Notes on a nanobody against the Barnase inhibitor from Pseudanabaena

The target is the Barnase inhibitor from an unclassified Pseudanabaena, possibly a single domain of it: MAKHITQLLPVKPLADQNTKIFYLDGREIQDKQSFLQKVAEVMQFPDYFGYNWDAFEECITDLDWCPAAQYILIYDYPEAFSTAEPEEWMIAYDILRLAVEYWQSTDTPLGVLLFGETLTDRTL

The starting binder is a nanobody (VHH), with residues numbered straight along the chain: EVKLVESGGGLVQPGGSLRLSCAASGSVEYLRSMGWYRQTPGKQRDLVADIGRYGGANYGDSVKGRFTISRDNTKNTVYLQMNSLKPEDTAVYYCYGRDHGRDAYWGQGTQVTVSS

Here is the predicted structure of the unmutated complex.
Amino acid sequence: MAKHITQLLPVKPLADQNTKIFYLDGREIQDKQSFLQKVAEVMQFPDYFGYNWDAFEECITDLDWCPAAQYILIYDYPEAFSTAEPEEWMIAYDILRLAVEYWQSTDTPLGVLLFGETLTDRTL
Amino acid sequence: EVKLVESGGGLVQPGGSLRLSCAASGSVEYLRSMGWYRQTPGKQRDLVADIGRYGGANYGDSVKGRFTISRDNTKNTVYLQMNSLKPEDTAVYYCYGRDHGRDAYWGQGTQVTVSS
């Protein structure tokens, strides 16, 4: 089956500059705990990361330990999470959407690409 | 800009309870944490409790186990349930909010007096 691509991108196009790309393999991510552990590893969150949704929101809107001209998070197989724990998935998705929105008003935009078979649409 | 409006203060006997409310309006979608500080005359404001958008709560040591903070995101309102009140809880209680930036927002303060 072909994958669906859902893009959480800033309203202005991403620049042709130094880009930090994070790849999150979602095949083993089925809950809040595993998502927070894996995303912290991939995005190199600092040791003070508290492994809760409020901490995730703070870290993904900070990124000062990973300076770049722009950021792209690729989240592959997100349906493992979204089907296993849909309520927690909605929180993760909402934080990702708000982070994209936050960064689009700065000089260092963040884009998020979700690569899944079937995803619930989310409007930014 | 965020506007904070407090209610619920008053006079109560030791051992009693009060519930404070603080409603936020304006640019509330960017408001990350909300909470309460209190101040007695001649002292600095001390953290009572705060709570993040997704429920992570912190409490000052002197109120742990007696006070409970909660947040209703659909009403953009934070609540402080204060049980087993003591005379040393007497203070002006200020609602507090912080957005992603460094901007902090404060309510007008509400007096809580615990006295026989």

Every structure and binding outcome on this page was computed, and none has been confirmed by experiment.

The first mutant was built on the starting design, which was the parent at this point, and carried two CDR2 swaps, G52F and Y54R. Basically, the pair was predicted to push binding downward, so the parent stayed. In the parent, the binder's Y54 packed against W53, D54, I91 and I95 of the target, and its backbone hydrogen-bonded to D54. G52 made only slight contact with D54. The model found no reliable placement for the mutant, so its new contacts can't be read. A charged arginine is probably a poor stand-in for an aromatic ring against W53 and the two isoleucines, though G52F may share the blame.

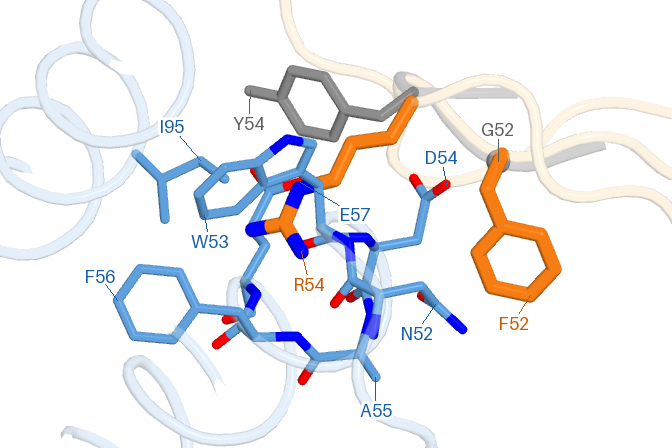
G52F and Y54R laid onto the earlier design's pose, with the old side chains in gray, the new ones in orange and target residues including W53, D54 and I95 in blue. Here and below, any dashes link polar atoms that lie close in one sampled model; a bond that most other predictions lack is treated as absent in the text.

The next mutant paired R53K with G56I, both in CDR2. Under these swaps, binding to the target was predicted to be worse, and the parent was kept. R53 had formed a salt bridge with the target's E57, while the backbones of both R53 and G56 hydrogen-bonded to D54. No dependable pose came out for the mutant. Lysine keeps the positive charge, so lost charge doesn't explain the drop. The bulk of isoleucine where glycine had no side chain is one possible cause, but the two swaps weren't separated.

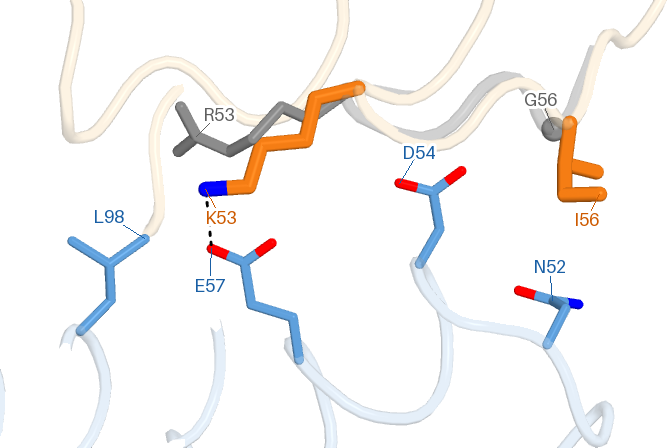
R53K and G56I, shown near N52, D54, E57 and L98 of the target.

R53Q tested position 53 alone. It is worth a look, because it was predicted to impair binding to the target, and the parent didn't change. The arginine's salt bridge with E57 and its backbone hydrogen bond to D54 were the contacts at stake, and the model couldn't place the mutant with any certainty. Glutamine is polar but uncharged, so it can't form a salt bridge with E57, which is the likely reason for the loss.

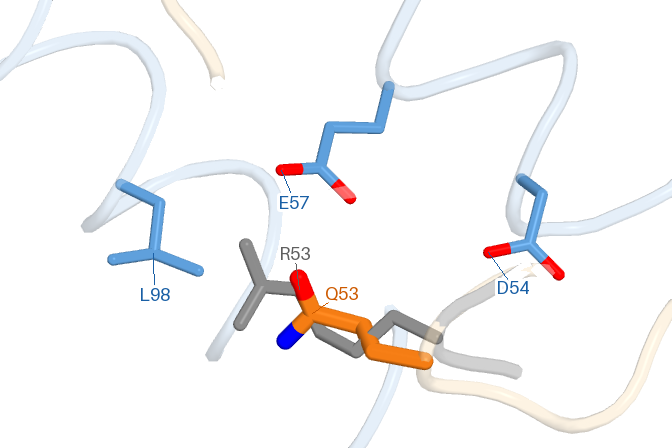
R53Q, shown near D54, E57 and L98 of the target.

Then came G56R in CDR2 together with H100Q in CDR3. If we introduce this pair, what we should see, going by the prediction, is looser binding, so it wasn't carried forward. G56 had offered D54 a backbone hydrogen bond, and H100 had packed on the target's Y102. The mutant's pose was too uncertain to show what replaced them. Arginine's charge ought to suit acidic D54, so its size at position 56 is the likelier problem, although H100Q could also have contributed.

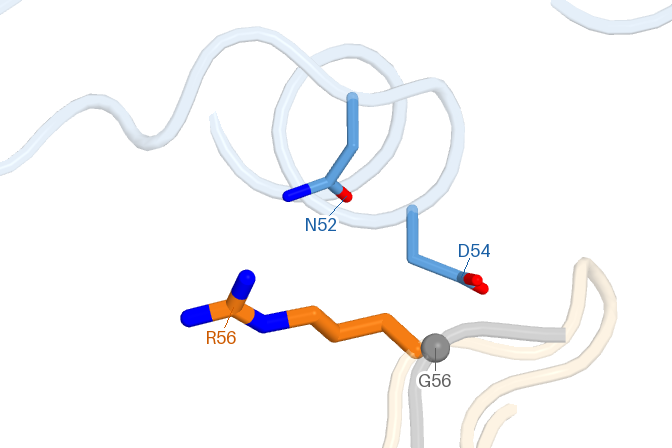
G56R, shown near N52 and D54 of the target.

H100L was tried by itself in CDR3. It strengthened the predicted binding to the target and became the new parent. Where H100 had packed on Y102, L100 packed on E57. Nearby, the side chain of the binder's R102 gained a hydrogen bond to the backbone of E58. Leucine is greasier than histidine and may simply gain more from being covered by the target.

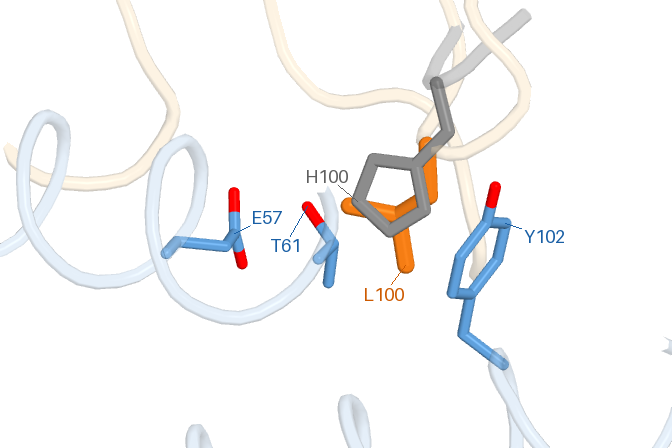
H100L, shown near E57, T61 and Y102 of the target.

R102K followed, also in CDR3. Given this swap, the mutant was expected to roughly equal the parent in binding the target, and the parent was retained. R102 had hydrogen-bonded to the backbone of E58 and to T61, whereas K102 did little more than graze D62. Losing two hydrogen bonds at so little predicted cost is surprising. Lysine's positive charge, still close to acidic residues, may have made up for them.

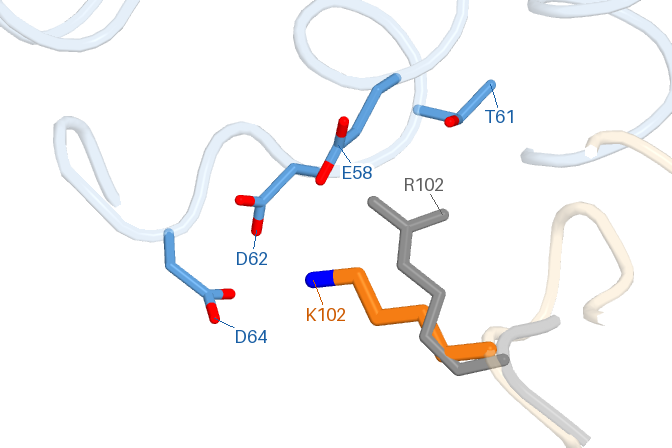
R102K, shown near E58, T61, D62 and D64 of the target.

The next mutant combined Y54L in CDR2 with G101D in CDR3. Basically, binding was predicted to go downward, and the parent held its place. L54 kept every contact listed for Y54: packing on W53, D54, I91 and I95, plus the backbone hydrogen bond to D54. G101 had hardly met the target's Y102, while D101 hydrogen-bonded to it, and R102 picked up a salt bridge with D62. These contacts don't explain a loss. One possibility is that D101 put a negative charge near an already acidic surface, but Y54L can't be ruled out as the cause.

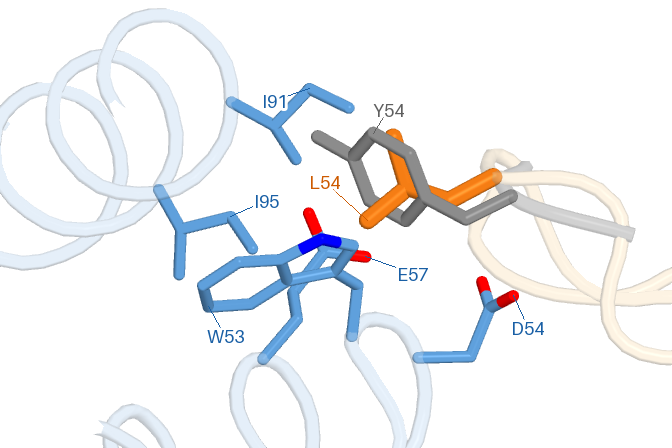
Y54L, shown near W53, D54, E57, I91 and I95 of the target.

R102L went back to position 102. Under this swap, binding to the target was predicted to be worse, so the parent remained. The hydrogen bonds from R102 to the E58 backbone and to T61 disappeared, and L102 made no lasting contact. The binder's R32, in CDR1, also changed partners, giving up its salt bridge with E58 for a hydrogen bond to T61. Leucine has neither charge nor a polar group to offer here, which probably accounts for the drop.

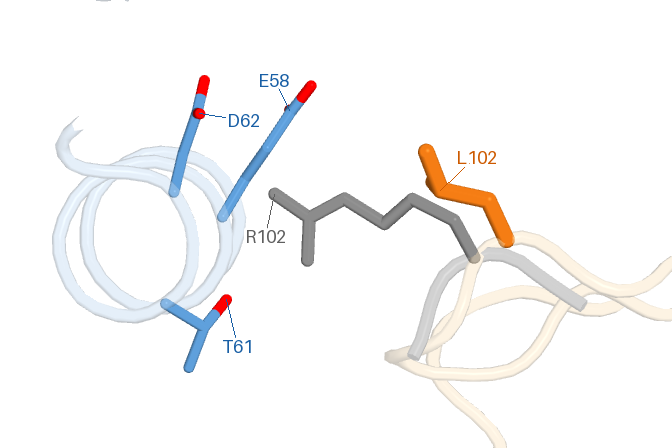
R102L, shown near E58, T61 and D62 of the target.

Two CDR1 swaps came next, Y30A and R32G. The pair is worth a look, because it was predicted to impair binding to the target severely, and it went no further. Y30 had packed on L98, while R32 had packed on E57 and formed a salt bridge with E58. The model offered no trustworthy position for the mutant. Both swaps cut a large side chain down to almost nothing, which probably stripped away packing and charge pairing together. How much each one cost is unknown.

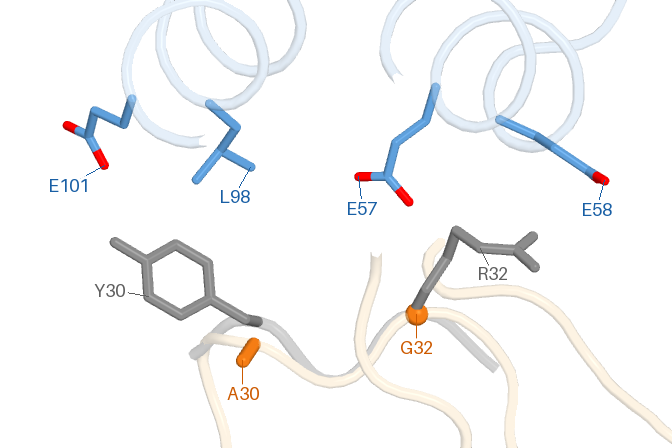
Y30A and R32G laid onto the earlier design's pose, near E57, E58, L98 and E101 of the target.

R102Y and A104I, both in CDR3, were then made together. If we introduce them, what we should see is looser binding, according to the prediction, and the parent stood. The hydrogen bonds from R102 to the E58 backbone and T61 were lost, and the new tyrosine only brushed the target's own Y102. R32 gained a hydrogen bond to T61. Position 104 had no steady contact before or after. Tyrosine's lack of positive charge beside E58 and D62 may be the reason, but A104I wasn't tested separately.

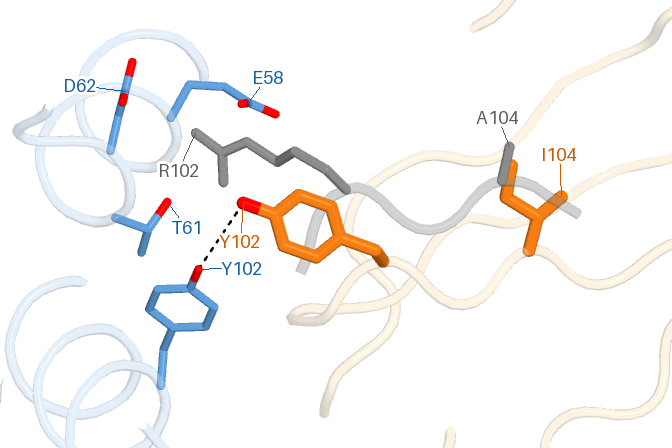
R102Y and A104I, shown near E58, T61, D62 and Y102 of the target.

R53L was a single swap in CDR2. It greatly weakened the predicted binding to the target, and the parent was left as it was. The contacts at risk were again the salt bridge with E57 and the backbone hydrogen bond to D54, and again no firm pose emerged. Leucine is neither charged nor polar, so it would leave E57 without a partner, which fits the large predicted loss.

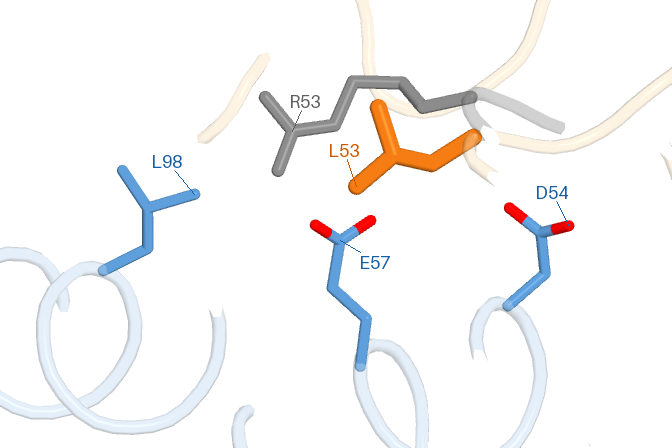
R53L laid onto the earlier design's pose, near D54, E57 and L98 of the target.

R102H put histidine at position 102. Given this swap, the mutant was expected to come out about equal to the parent in binding the target, so the parent was kept. H102 touched T61 only lightly and made neither of the arginine's hydrogen bonds. Elsewhere, the binder's Y30 gained a hydrogen bond to E101, which may have offset what was lost.

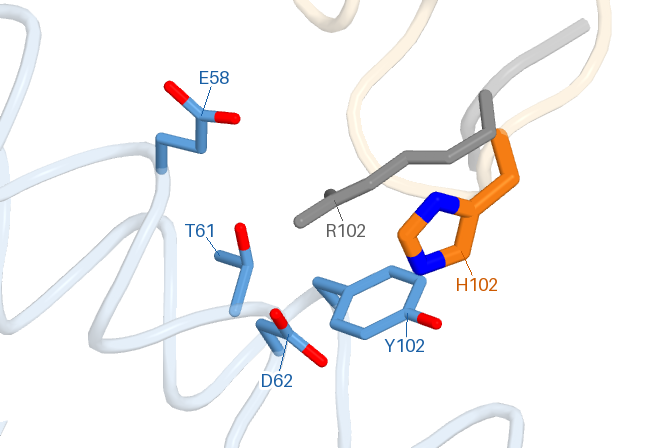
R102H, shown near E58, T61, D62 and Y102 of the target.

G52H and R53H placed two neighboring histidines in CDR2. Basically, this was predicted to push binding sharply downward, and the parent stayed in place. G52 had contributed little beyond a light touch on D54, whereas R53 held the salt bridge with E57 and a backbone hydrogen bond to D54. The mutant's pose couldn't be trusted. Histidine is mostly uncharged at neutral pH, so it is probably a weak partner for E57, though G52H may have added to the damage.

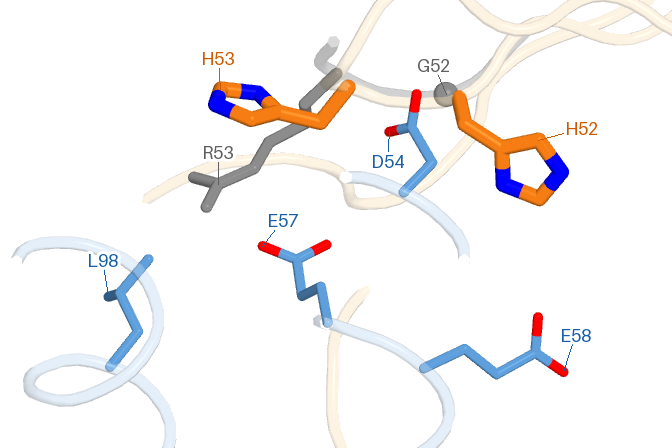
G52H and R53H laid onto the earlier design's pose, near D54, E57, E58 and L98 of the target.

Y54R returned, this time with G55K beside it. Under this pair, binding to the target was predicted to be far worse, and the parent was unchanged. Y54 had supplied the packing on W53, D54, I91 and I95, and the backbones of Y54 and G55 had both hydrogen-bonded to D54. The model couldn't settle on a pose. Trading a ring for a charge against a largely greasy patch is a plausible cause, as it was for the earlier Y54R mutant, but G55K's share is unknown.

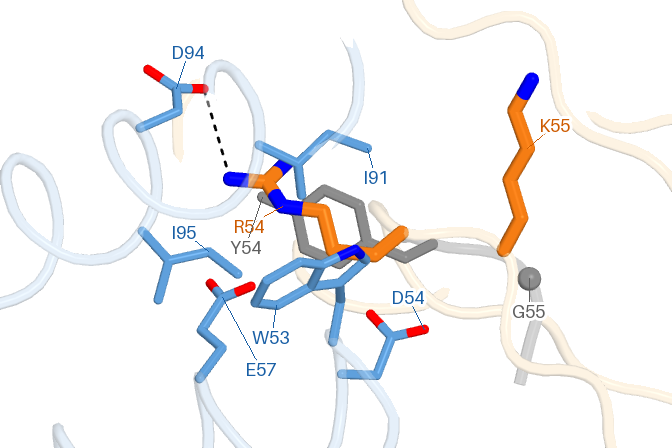
Y54R and G55K, shown near W53, D54, E57, I91, D94 and I95 of the target.

R53Y in CDR2 was combined with L100S in CDR3. The pair is worth a look, because it was predicted to impair binding to the target heavily, and the parent was retained. The whole binder was modelled in a different pose. There, Y53 only skimmed E101, and S100 had no steady contact, so the salt bridge from R53 to E57 and the packing of L100 on E57 were both gone. Losing a charge and a greasy side chain at once may have undone the original arrangement.

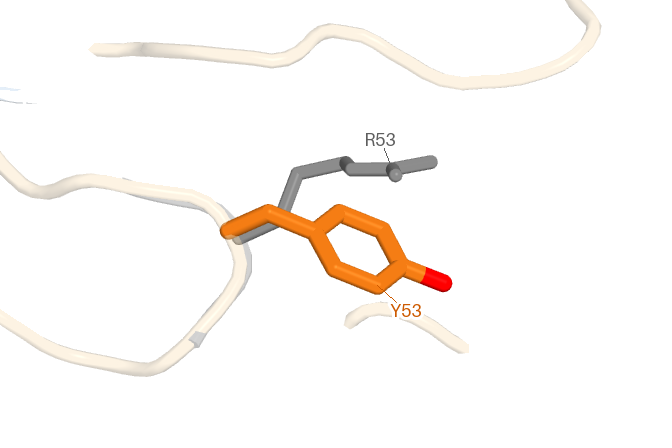
R53Y, with the old binder laid onto the new pose and no target residue close enough to be drawn.

The next mutant joined Y30F in CDR1 with G56S in CDR2. If we introduce both, what we should see is tighter binding, by prediction, and this mutant became the new parent. Y30 had packed on L98 alone, while F30 packed on L98, E101 and Y102. S56 kept the backbone hydrogen bond to D54, packed on that residue, and added side-chain hydrogen bonds to N52 and D54. Serine is both small and polar, which probably suits this spot better than the bulky side chains tried earlier. The gain still belongs to the pair.

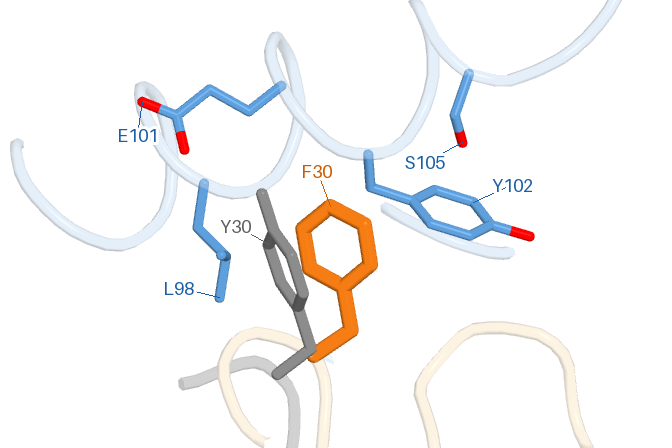
Y30F, shown near L98, E101, Y102 and S105 of the target.

R32N in CDR1 was made together with D103T in CDR3. The two swaps strengthened the predicted binding to the target, and the mutant replaced its parent. R32 had packed on E58 and formed a salt bridge with it, while N32 hydrogen-bonded to it instead. Two other binder arginines, R98 and R102, gained salt bridges with E58. Position 103 had no steady contact either way. Perhaps the smaller, uncharged asparagine left E58 free for those arginines, but D103T also removed a negative charge, and the swaps weren't tested apart.

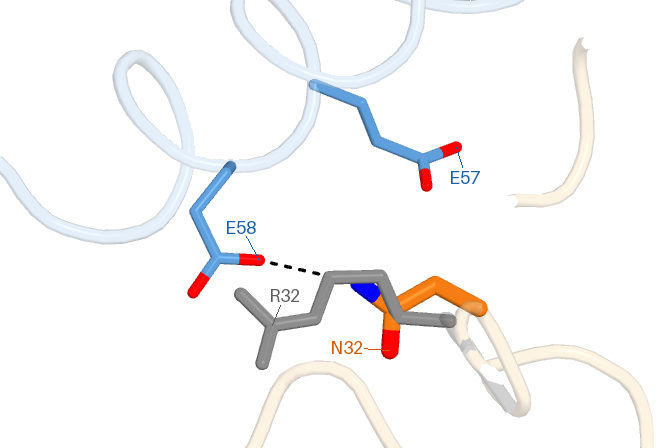
R32N, shown near E57 and E58 of the target.

That mutant is the overall best, predicted to bind far better than the starting design. It carries Y30F, R32N, G56S, H100L and D103T: EVKLVESGGGLVQPGGSLRLSCAASGSVEFLNSMGWYRQTPGKQRDLVADIGRYGSANYGDSVKGRFTISRDNTKNTVYLQMNSLKPEDTAVYYCYGRDLGRTAYWGQGTQVTVSS

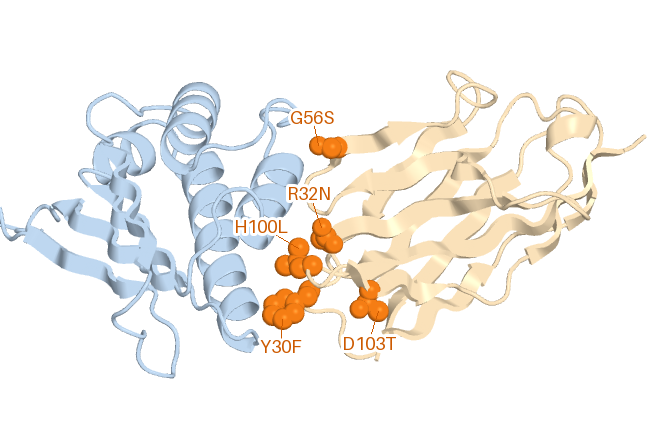
The whole final complex, with the target in pale blue, the binder in pale orange and the side chains that differ from the start as orange spheres.

This target offers a binder a greasy patch (W53, I91, I95 and L98) bordered by acidic residues (D54, E57, E58, D62 and E101). The predictions favor a CDR2 that serves both. Position 53 wants arginine for E57: glutamine and leucine each lost ground alone, while lysine was tried only alongside G56I and remains an open question. Position 54 favors tyrosine. Arginine and leucine there both came with losses, though always next to a second swap. Position 56 seems to want something small, with serine the best seen, and G55 is best left alone until it has been tested by itself.

In CDR3, leucine at position 100 is the clearest gain, since it was tested alone. Position 102 is more forgiving: lysine and histidine roughly matched arginine, but leucine did not, so a side chain that is at least sometimes positively charged looks safest. In CDR1, an aromatic residue at position 30 and asparagine at 32 are favored, with the caution that both were tested only in pairs.

What to avoid is bulk at position 56, loss of the charge at 53, and probably extra negative charge facing the acidic residues. The final design still has one such spot, with its E29 close to the target's E101, and a neutral residue there would be a sensible swap to test.